# A nanobody against the mRNA interferase HigB

Our target is the mRNA interferase HigB from Acidobacteriaceae: MRVIARGTLNDFVKSRVPKAQQKIVKDHLDAWYAEAEKAAWKTSAELKAQYSSASIISAERVVFNIKGNDYRLVVAINYSFGILLIKWLGTHEEYDKIDVKEVAYDENRYANSSDKK

Our starting nanobody, numbered sequentially along the chain, is: QVKLEESGGGSVQAGGSLRLSCAASGHISSVYVMGWFRQVPGKEREGVARIFSYDGGTWYADSVRDRFTISQDNAKNTVYLQMNSLKLEDTAIYYCTLLDLFSERGGESVQVWGQGTQVTVSS

Computed backbone of the complex, before any changes:
């Protein structure tokens, strides 16, 4: 799949993950990214077969568990174009407070002076 | 609403060339994909080529790789499909499509299709 955008994952680690955990969380996200980029999922069933713990939310939206149950990664997938769009990343506790069907990408959530400064 | 205007279809002899154009109008986010699918009657639509607005990356079906080239204009709202070394198998209706990856509201992707243009390759 073409994953848009990897920079969001790096920005999340830098801005939202405690420094002591940044390497291990980055390693889990990098592993997920490598698998997602290599994957050629044609349907949510194929995705679910590879990621049995993933939640299929709607026709386009899927939630992955990252580092066990510590983090939730919300994506939108266009299977015909082979595109995976990162919509939201956060802790399990933050995930319980969002509307997963409607949450949109928010550049300001991750803009903590890292890439733009 | 986003609208797609296709042009450049027609008839050509095998080994010839055609250039398809697709112009998008209306409100489009800064992150979108444009490209072509084609359909032979009685078969499923198949992807032909696409170009990604955010980095200019391209994708081609194996059946057209090295013969077809997709490109976009400087404004990135018009795409072109240069079709060279055309074969009888390339005869199809070619549909331009646009996938807008970010809507202004709701954050859902929106996919739009052109009317289709006939490409006929004869021996």
């Amino acid at each position: 799949m073409r994953v848009i955008a990897r920079g969001t994952l790096n920005d999340f680690v830098k801005s939202r993950v405690p420094k002591a955990q940044q390497k291990i969380v980055k390693d889990h996200l990098d592993a997920w990214y490598a698998e997602a980029e290599k994957a050629a999922w044609k349907t949510s069933a194929e995705l679910k077969a590879q990621y049995s713990s993933a939640s299929i939310i709607s026709a386009e939206r899927v939630v992955f568990n990252i580092k066990g149950n510590d983090y939730r990664l919300v994506v939108a997938i266009n299977y015909s174009f082979g595109i995976l769009l990162i919509k939201w990343l956060g802790t399990h506790e933050e995930y319980d407070k969002i509307d997963v069907k409607e949450v949109a990408y928010d550049e300001n959530r991750y803009a903590n002076s890292s890439d733009k400064k | 609403q986003v609208k797609l205007e296709e042009s450049g279809g027609g008839s050509v002899q095998a080994g010839g060339s055609l250039r398809l154009s697709c112009a998008a109008s209306g409100h489009i986010s800064s992150v979108y994909v444009m490209g072509w699918f084609r359909q032979v009657p009685g078969k499923e639509r198949e992807g032909v080529a696409r170009i990604f607005s955010y980095d200019g990356g391209t994708w081609y079906a194996d059946s057209v790789r090295d013969r077809f080239t997709i490109s976009q204009d400087n404004a990135k709202n018009t795409v072109y499909l240069q079709m060279n070394s055309l074969k009888l198998e390339d005869t199809a209706i070619y549909y331009c499509t646009l996938l807008d990856l970010f809507s202004e509201r709701g954050g859902e992707s929106v996919q739009v299709w052109g009317q289709g243009t006939q490409v006929t390759v004869s021996s």

Every structure and binding effect here comes from computation, with nothing measured.

## The CDR3 and CDR1 loops

We begin with Ser103Pro, in the binder's CDR3, where the serine makes no lasting contact with the target. Predicted affinity is maintained relative to the starting design, which remains our template, the best design so far. Proline also stays clear of the target. A few hydrophobic contacts shift elsewhere, but the loop appears to tolerate the rigid ring without profiting from it.

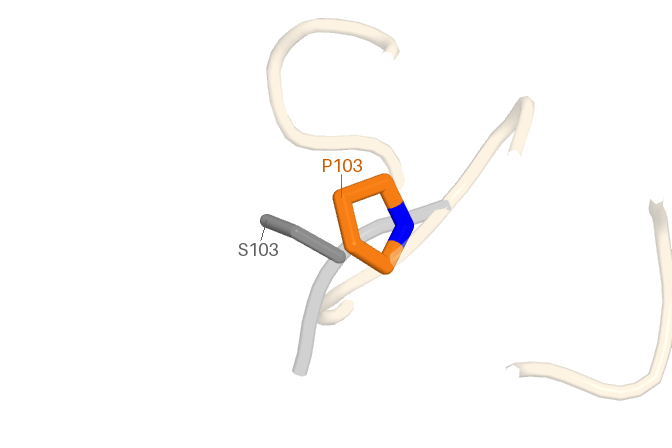
Ser103Pro, with the old binder overlaid on the new pose, the old side chain in gray and the new in orange, and no target residue (blue in these close-ups) near enough to draw. In every panel, a dashed line is a polar contact in that particular model; the text counts only contacts that most of the models share.

Next is Gly107Ala, also in CDR3. This glycine hydrogen-bonds through its backbone to the target's Lys87. Bearing the substitution, the binder is predicted to bind less strongly. The complex cannot be modelled with confidence, so we have no new contacts to read. Perhaps even a methyl group is too much here, or the loop needs a backbone shape that glycine adopts easily.

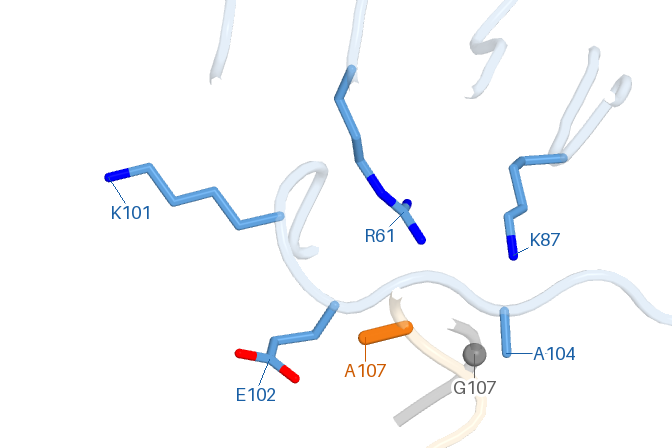
Gly107Ala, with target residues including Arg61, Lys87 and Lys101.

Over in CDR1 we try Val33Ala. The valine rests against the target's Phe81 and Ile83. With alanine in place, the target is predicted to be engaged worse than by the template. Again no reliable pose emerges. A plausible reading is that trimming the valine leaves a gap beside these hydrophobic side chains.

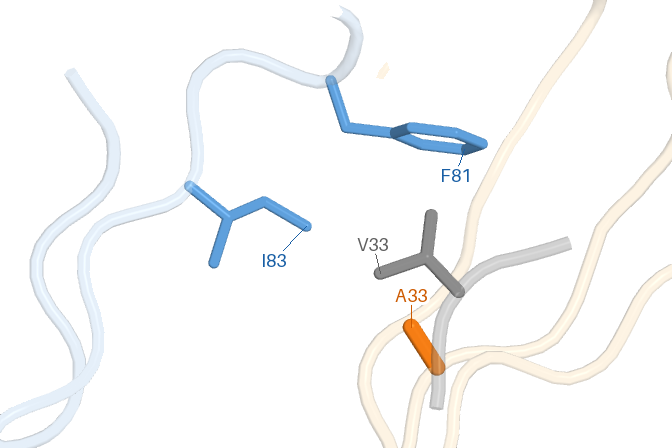
Val33Ala, with the target's Phe81 and Ile83.

We return to CDR3 for Gly107Asp, at the glycine whose backbone bonds to the target's Lys87. For predicted binding, the substitution is detrimental. Its placement on the target is uncertain. A carboxylate could in principle pair with the nearby lysine, but any such attraction seems insufficient to make up for losing glycine.

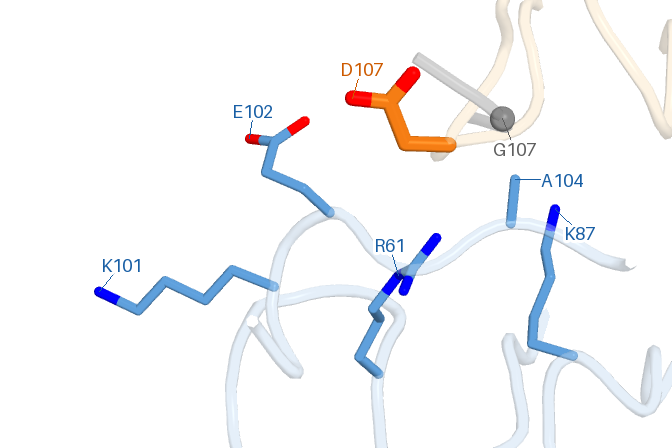
Gly107Asp overlaid on the earlier design's pose, with target residues including Arg61, Lys87 and Glu102.

Gly107Gln puts a longer, uncharged side chain at that same backbone contact with the target's Lys87. With it in place, predicted binding falls, and once more the pose is unreliable. Small, acidic and neutral polar replacements all lose ground, which suggests that having a side chain at all is the difficulty. We keep the glycine.

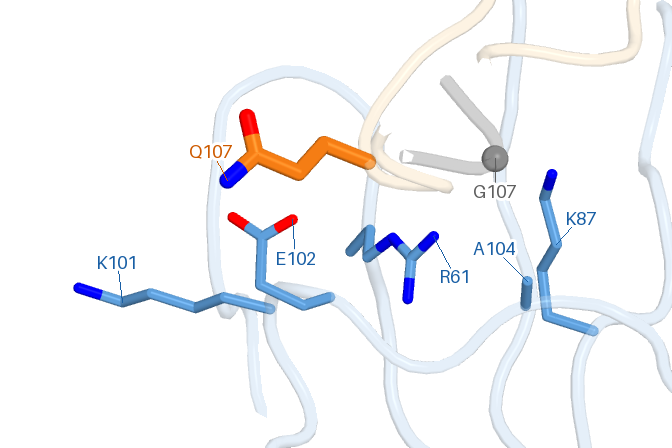
Gly107Gln overlaid on the earlier design's pose, with target residues including Arg61, Lys87 and Lys101.

## Around the target's Asn78 and Phe81

Now consider Gln111Glu in CDR3. The glutamine only grazes the target's Asn78, Ser80 and Phe81. The model points to improved binding, and this design becomes the template. Glu111 hydrogen-bonds to Asn78 and lies against Phe81, while the binder's Arg50 gains a hydrogen bond to the backbone of Ser80. The binder's Val33 loses touch with Phe81, and its Ser109 lets go of the target's Glu60. The carboxylate, a good hydrogen-bond acceptor, may help settle the binder around the Ser80–Phe81 loop.

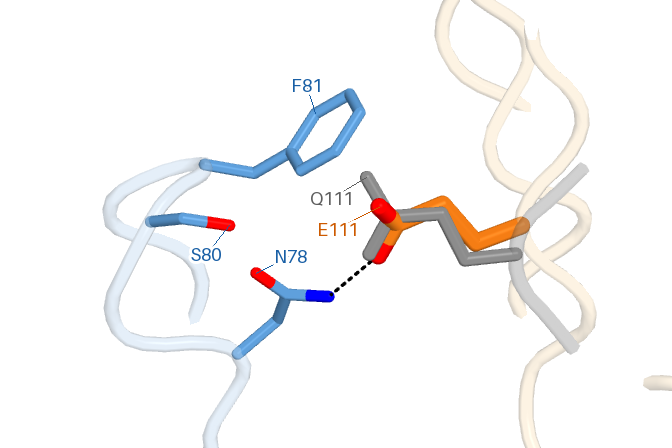
Gln111Glu, with the target's Asn78, Ser80 and Phe81.

On that template we make Leu99Val, at a CDR3 leucine that leans on the target's Asn78 and Phe81. Computed affinity decreases relative to the template. Valine still reaches Phe81 but falls short of Asn78, and the binder's Arg50 loses its bonds to the backbone of Ser80 and Phe81. Hydrogen bonds from the binder's Ser109 to Glu60 and Asn78 do not compensate. Leucine probably fills this space in a way that the shorter, branched valine cannot.

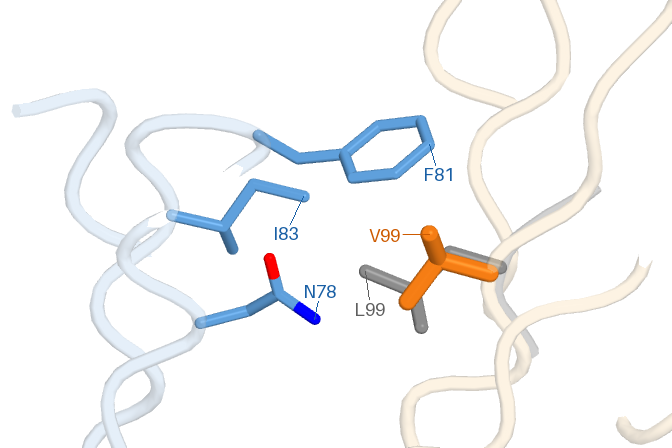
Leu99Val, with the target's Asn78, Phe81 and Ile83.

## CDR3 along the target's strands

The next round is Ser109Met. In the template, this CDR3 serine merely brushes the target's Glu60. Bearing methionine, the binder is predicted to bind more strongly, so we carry it forward with Glu111. Met109 stretches across the target's Ala76, Ile77, Asn78 and Leu85, and the binder's Leu99 now reaches Ile83. A long, flexible, nonpolar side chain seems to cover a largely hydrophobic strand surface that serine left unused.

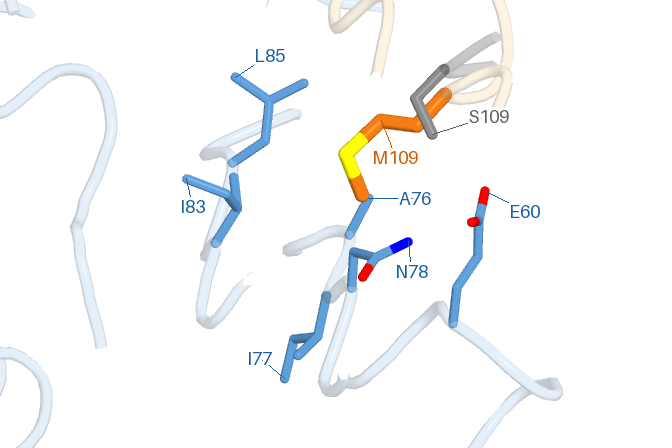
Ser109Met, with target residues including Ala76, Ile77, Asn78 and Leu85.

Ser103Pro comes up again on the updated template, where the serine still has no steady partner. With proline in place, the target is predicted to be engaged about as well as by the template. Proline makes no contact either. Getting this answer in both backgrounds suggests that the position contributes little, and serine stays.

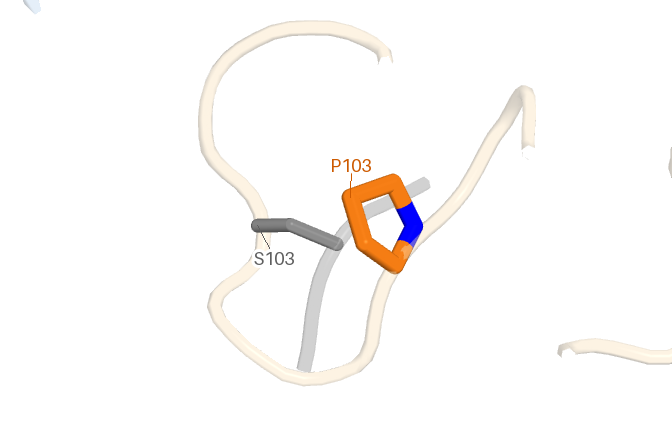
Ser103Pro, with no target residue near enough to draw.

With Met109Tyr, an aromatic ring replaces the methionine lying over the target's Ala76, Ile77, Asn78 and Leu85. For predicted binding, this is strongly detrimental. Tyrosine touches Glu60, Ile77 and Asn78 and even hydrogen-bonds to the backbone of Ile77, but it misses Ala76 and Leu85. The binder's Leu99 comes off Ile83 and its Phe102 comes off Leu85, although Leu101 picks up the latter. The stiff ring probably fits less well than methionine and disturbs the neighbouring packing.

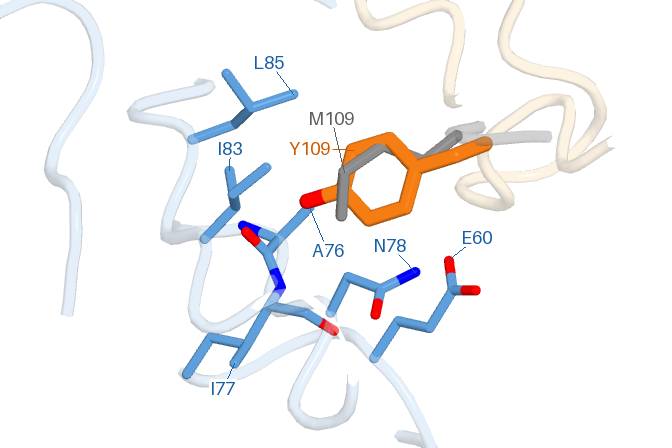
Met109Tyr, with target residues including Glu60, Ala76, Ile77 and Leu85.

Glu111Gln restores the original residue where glutamate bonds to the target's Asn78 and lies against Phe81. With glutamine back, predicted binding falls. Notice that glutamine now makes those same contacts, so they alone cannot explain the preference. Elsewhere, the binder's Arg50 releases Ser80, Leu99 releases Ile83 and Gly107 releases Lys87, while its Glu104 gains salt bridges to the target's Arg61 and Lys87. In both comparisons the Arg50–Ser80 bond accompanies glutamate, hinting that the charge acts indirectly. Glu111 stays.

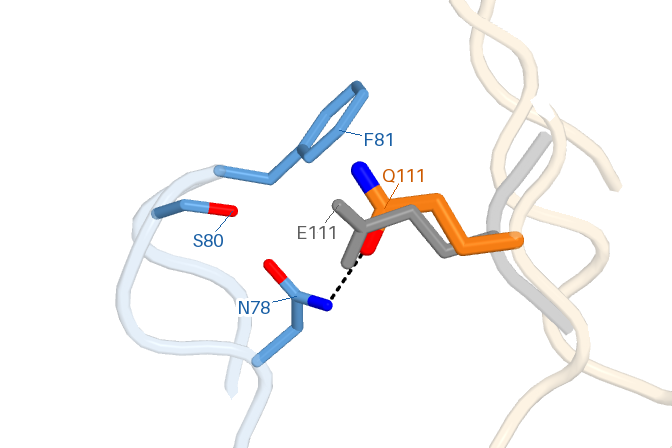
Glu111Gln, with the target's Asn78, Ser80 and Phe81.

## The rim of the interface and the Phe81 patch

We move to Gly106Thr, at a CDR3 glycine that just skims the target's Ala104. The model reports essentially unaltered binding, and the template stands. Threonine finds no lasting partner. Unlike its neighbour at 107, this position apparently has room for a side chain, though this one adds nothing.

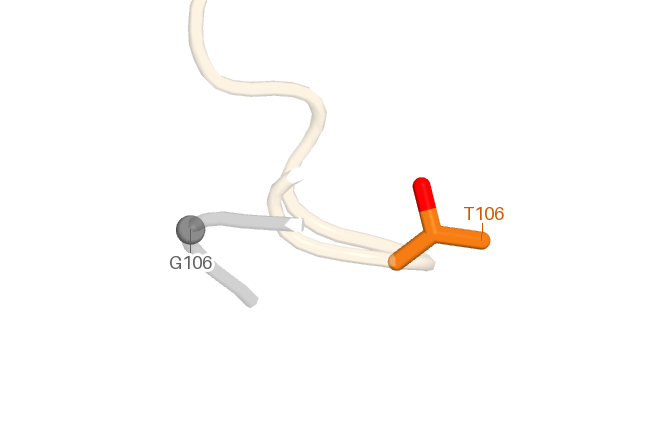
Gly106Thr, with the old binder overlaid on the new pose and no target residue near enough to draw.

In CDR2 we try Gly57Leu, where the glycine makes only glancing contact with the target's Arg2. Predicted affinity is maintained, so the substitution is not adopted. Leucine settles against Arg2, while the binder's Leu99 loses contact with Ile83. The gain and loss may cancel, or touching a flexible arginine may simply be worth little.

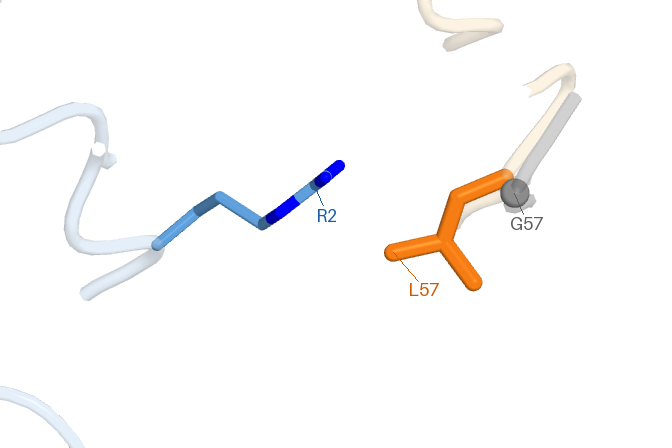
Gly57Leu, with the target's Arg2.

Leu99Asn takes us back to the CDR3 leucine, which now sits against the target's Asn78, Phe81 and Ile83. Bearing asparagine, the binder is predicted to bind far less strongly. No trustworthy arrangement of the complex is found. Asparagine is roughly leucine-shaped but polar, and burying its amide against Phe81 and Ile83 would likely cost hydrogen bonds to water with little in return.

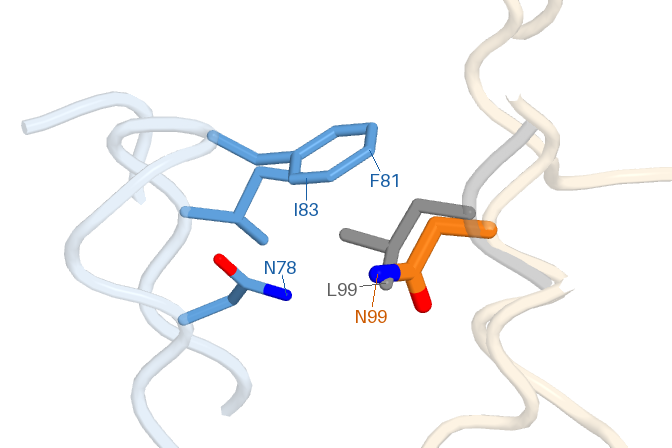
Leu99Asn, with the target's Asn78, Phe81 and Ile83.

Then comes Glu108Tyr, at a CDR3 glutamate that sits close to the like charge of the target's Glu60. With tyrosine in place, the target is predicted to be engaged about as well as by the template. Tyrosine only brushes the target's Glu60 and Glu102, and the binder's Arg50 loses its bond to the Phe81 backbone. Either the repulsion is mild or the relief is offset elsewhere. We keep Glu108.

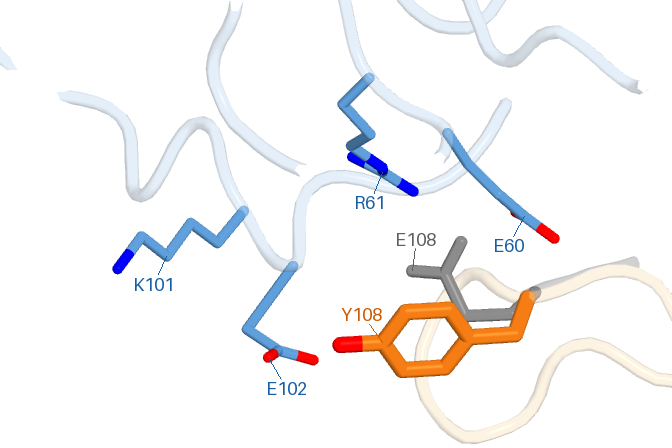
Glu108Tyr, with the target's Glu60, Arg61, Lys101 and Glu102.

Leu99Ile swaps in an isomer of the leucine that meets the target's Asn78, Phe81 and Ile83. For predicted binding, it is detrimental. Isoleucine touches the very same residues, so the contacts do not explain the loss. Like valine, it branches right next to the backbone, and the results at this position together suggest a need for leucine's shape as well as its hydrophobicity.

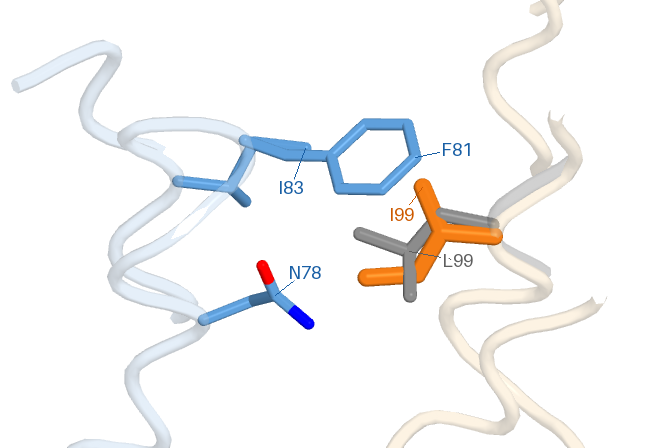
Leu99Ile, with the target's Asn78, Phe81 and Ile83.

## Near the target's Ile4 and Tyr110

Now take Phe52Leu in CDR2, where the ring lies against the target's Arg2 and Ile83. With leucine in place, predicted binding rises, and this becomes the template. Leu52 contacts the target's Ile4 instead. The binder's Phe102 gains contact with the target's Tyr110, while its Gly107 gives up the backbone bond to Lys87. The smaller side chain may let the surfaces settle together differently. That Lys87 bond also looks dispensable, which favors space or backbone shape as the reason glycine matters at 107.

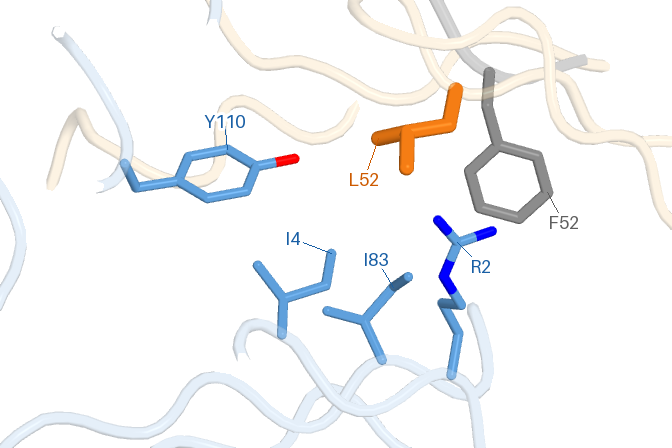
Phe52Leu, with the target's Arg2, Ile4, Ile83 and Tyr110.

Phe102Tyr adds a hydroxyl to the CDR3 ring that nestles against the target's Leu85, Glu107 and Tyr110. The model gives essentially unaltered binding, so phenylalanine stays. The pose shifts, and tyrosine retains only Leu85. The binder's Leu52 leaves Ile4, and its Glu108 and Met109 lose contacts with Glu60, while Gly107 regains Lys87 and Met109 regains Leu85. These changes seem roughly to balance.

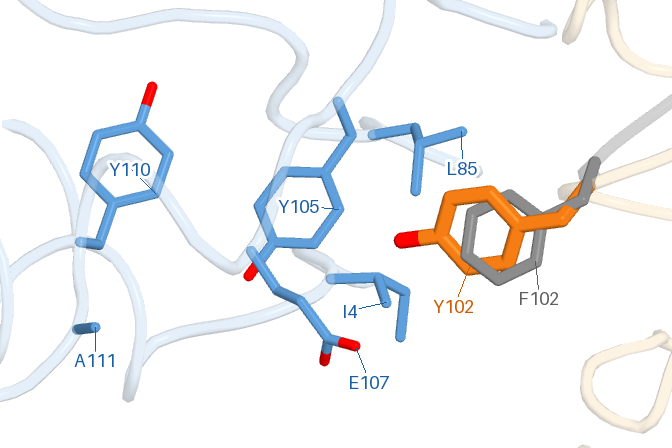
Phe102Tyr, with target residues including Ile4, Leu85, Glu107 and Tyr110.

## What HigB wants from a binder

The best design overall carries Phe52Leu+Ser109Met+Gln111Glu: QVKLEESGGGSVQAGGSLRLSCAASGHISSVYVMGWFRQVPGKEREGVARILSYDGGTWYADSVRDRFTISQDNAKNTVYLQMNSLKLEDTAIYYCTLLDLFSERGGEMVEVWGQGTQVTVSS

It is predicted to bind far better than the starting nanobody, although its modelled interface is only moderately confident.

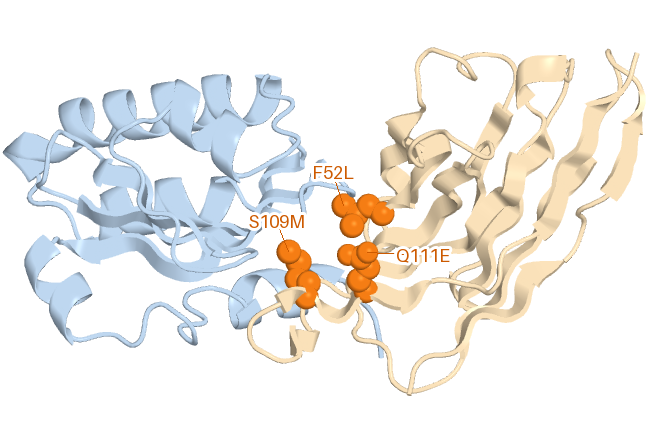
The whole final complex, with the target in pale blue, the binder in pale orange and the side chains that differ from the start as orange spheres.

The predictions favor a close hydrophobic fit around the target's Phe81 and Ile83. The binder's Val33, Phe37, Thr97, Leu99 and Leu101 supply it, while Arg50 hydrogen-bonds to the backbone of Ser80 and Phe81. Valine is preferred to alanine at 33, and leucine to every alternative tried at 99.

Around that core, they favor flexible methionine at binder position 109, over the target's Ala76 to Asn78, and glutamate at 111, beside Asn78 and Phe81. Leucine suits position 52, facing the target's Ile4, and either phenylalanine or tyrosine serves at 102, against Leu85. Salt bridges join the binder's Asp55 to the target's Arg2, and its Glu104 to Arg61 and Lys87, though no substitution tests their worth.

The predictions argue against a side chain at binder position 107, a polar or beta-branched residue at 99, and tyrosine at 109. The substitutions tried at 57, 103, 106 and 108 make little difference. On this target, an added contact does not guarantee better predicted binding, and what seems to count is how well a side chain fits without upsetting its neighbours.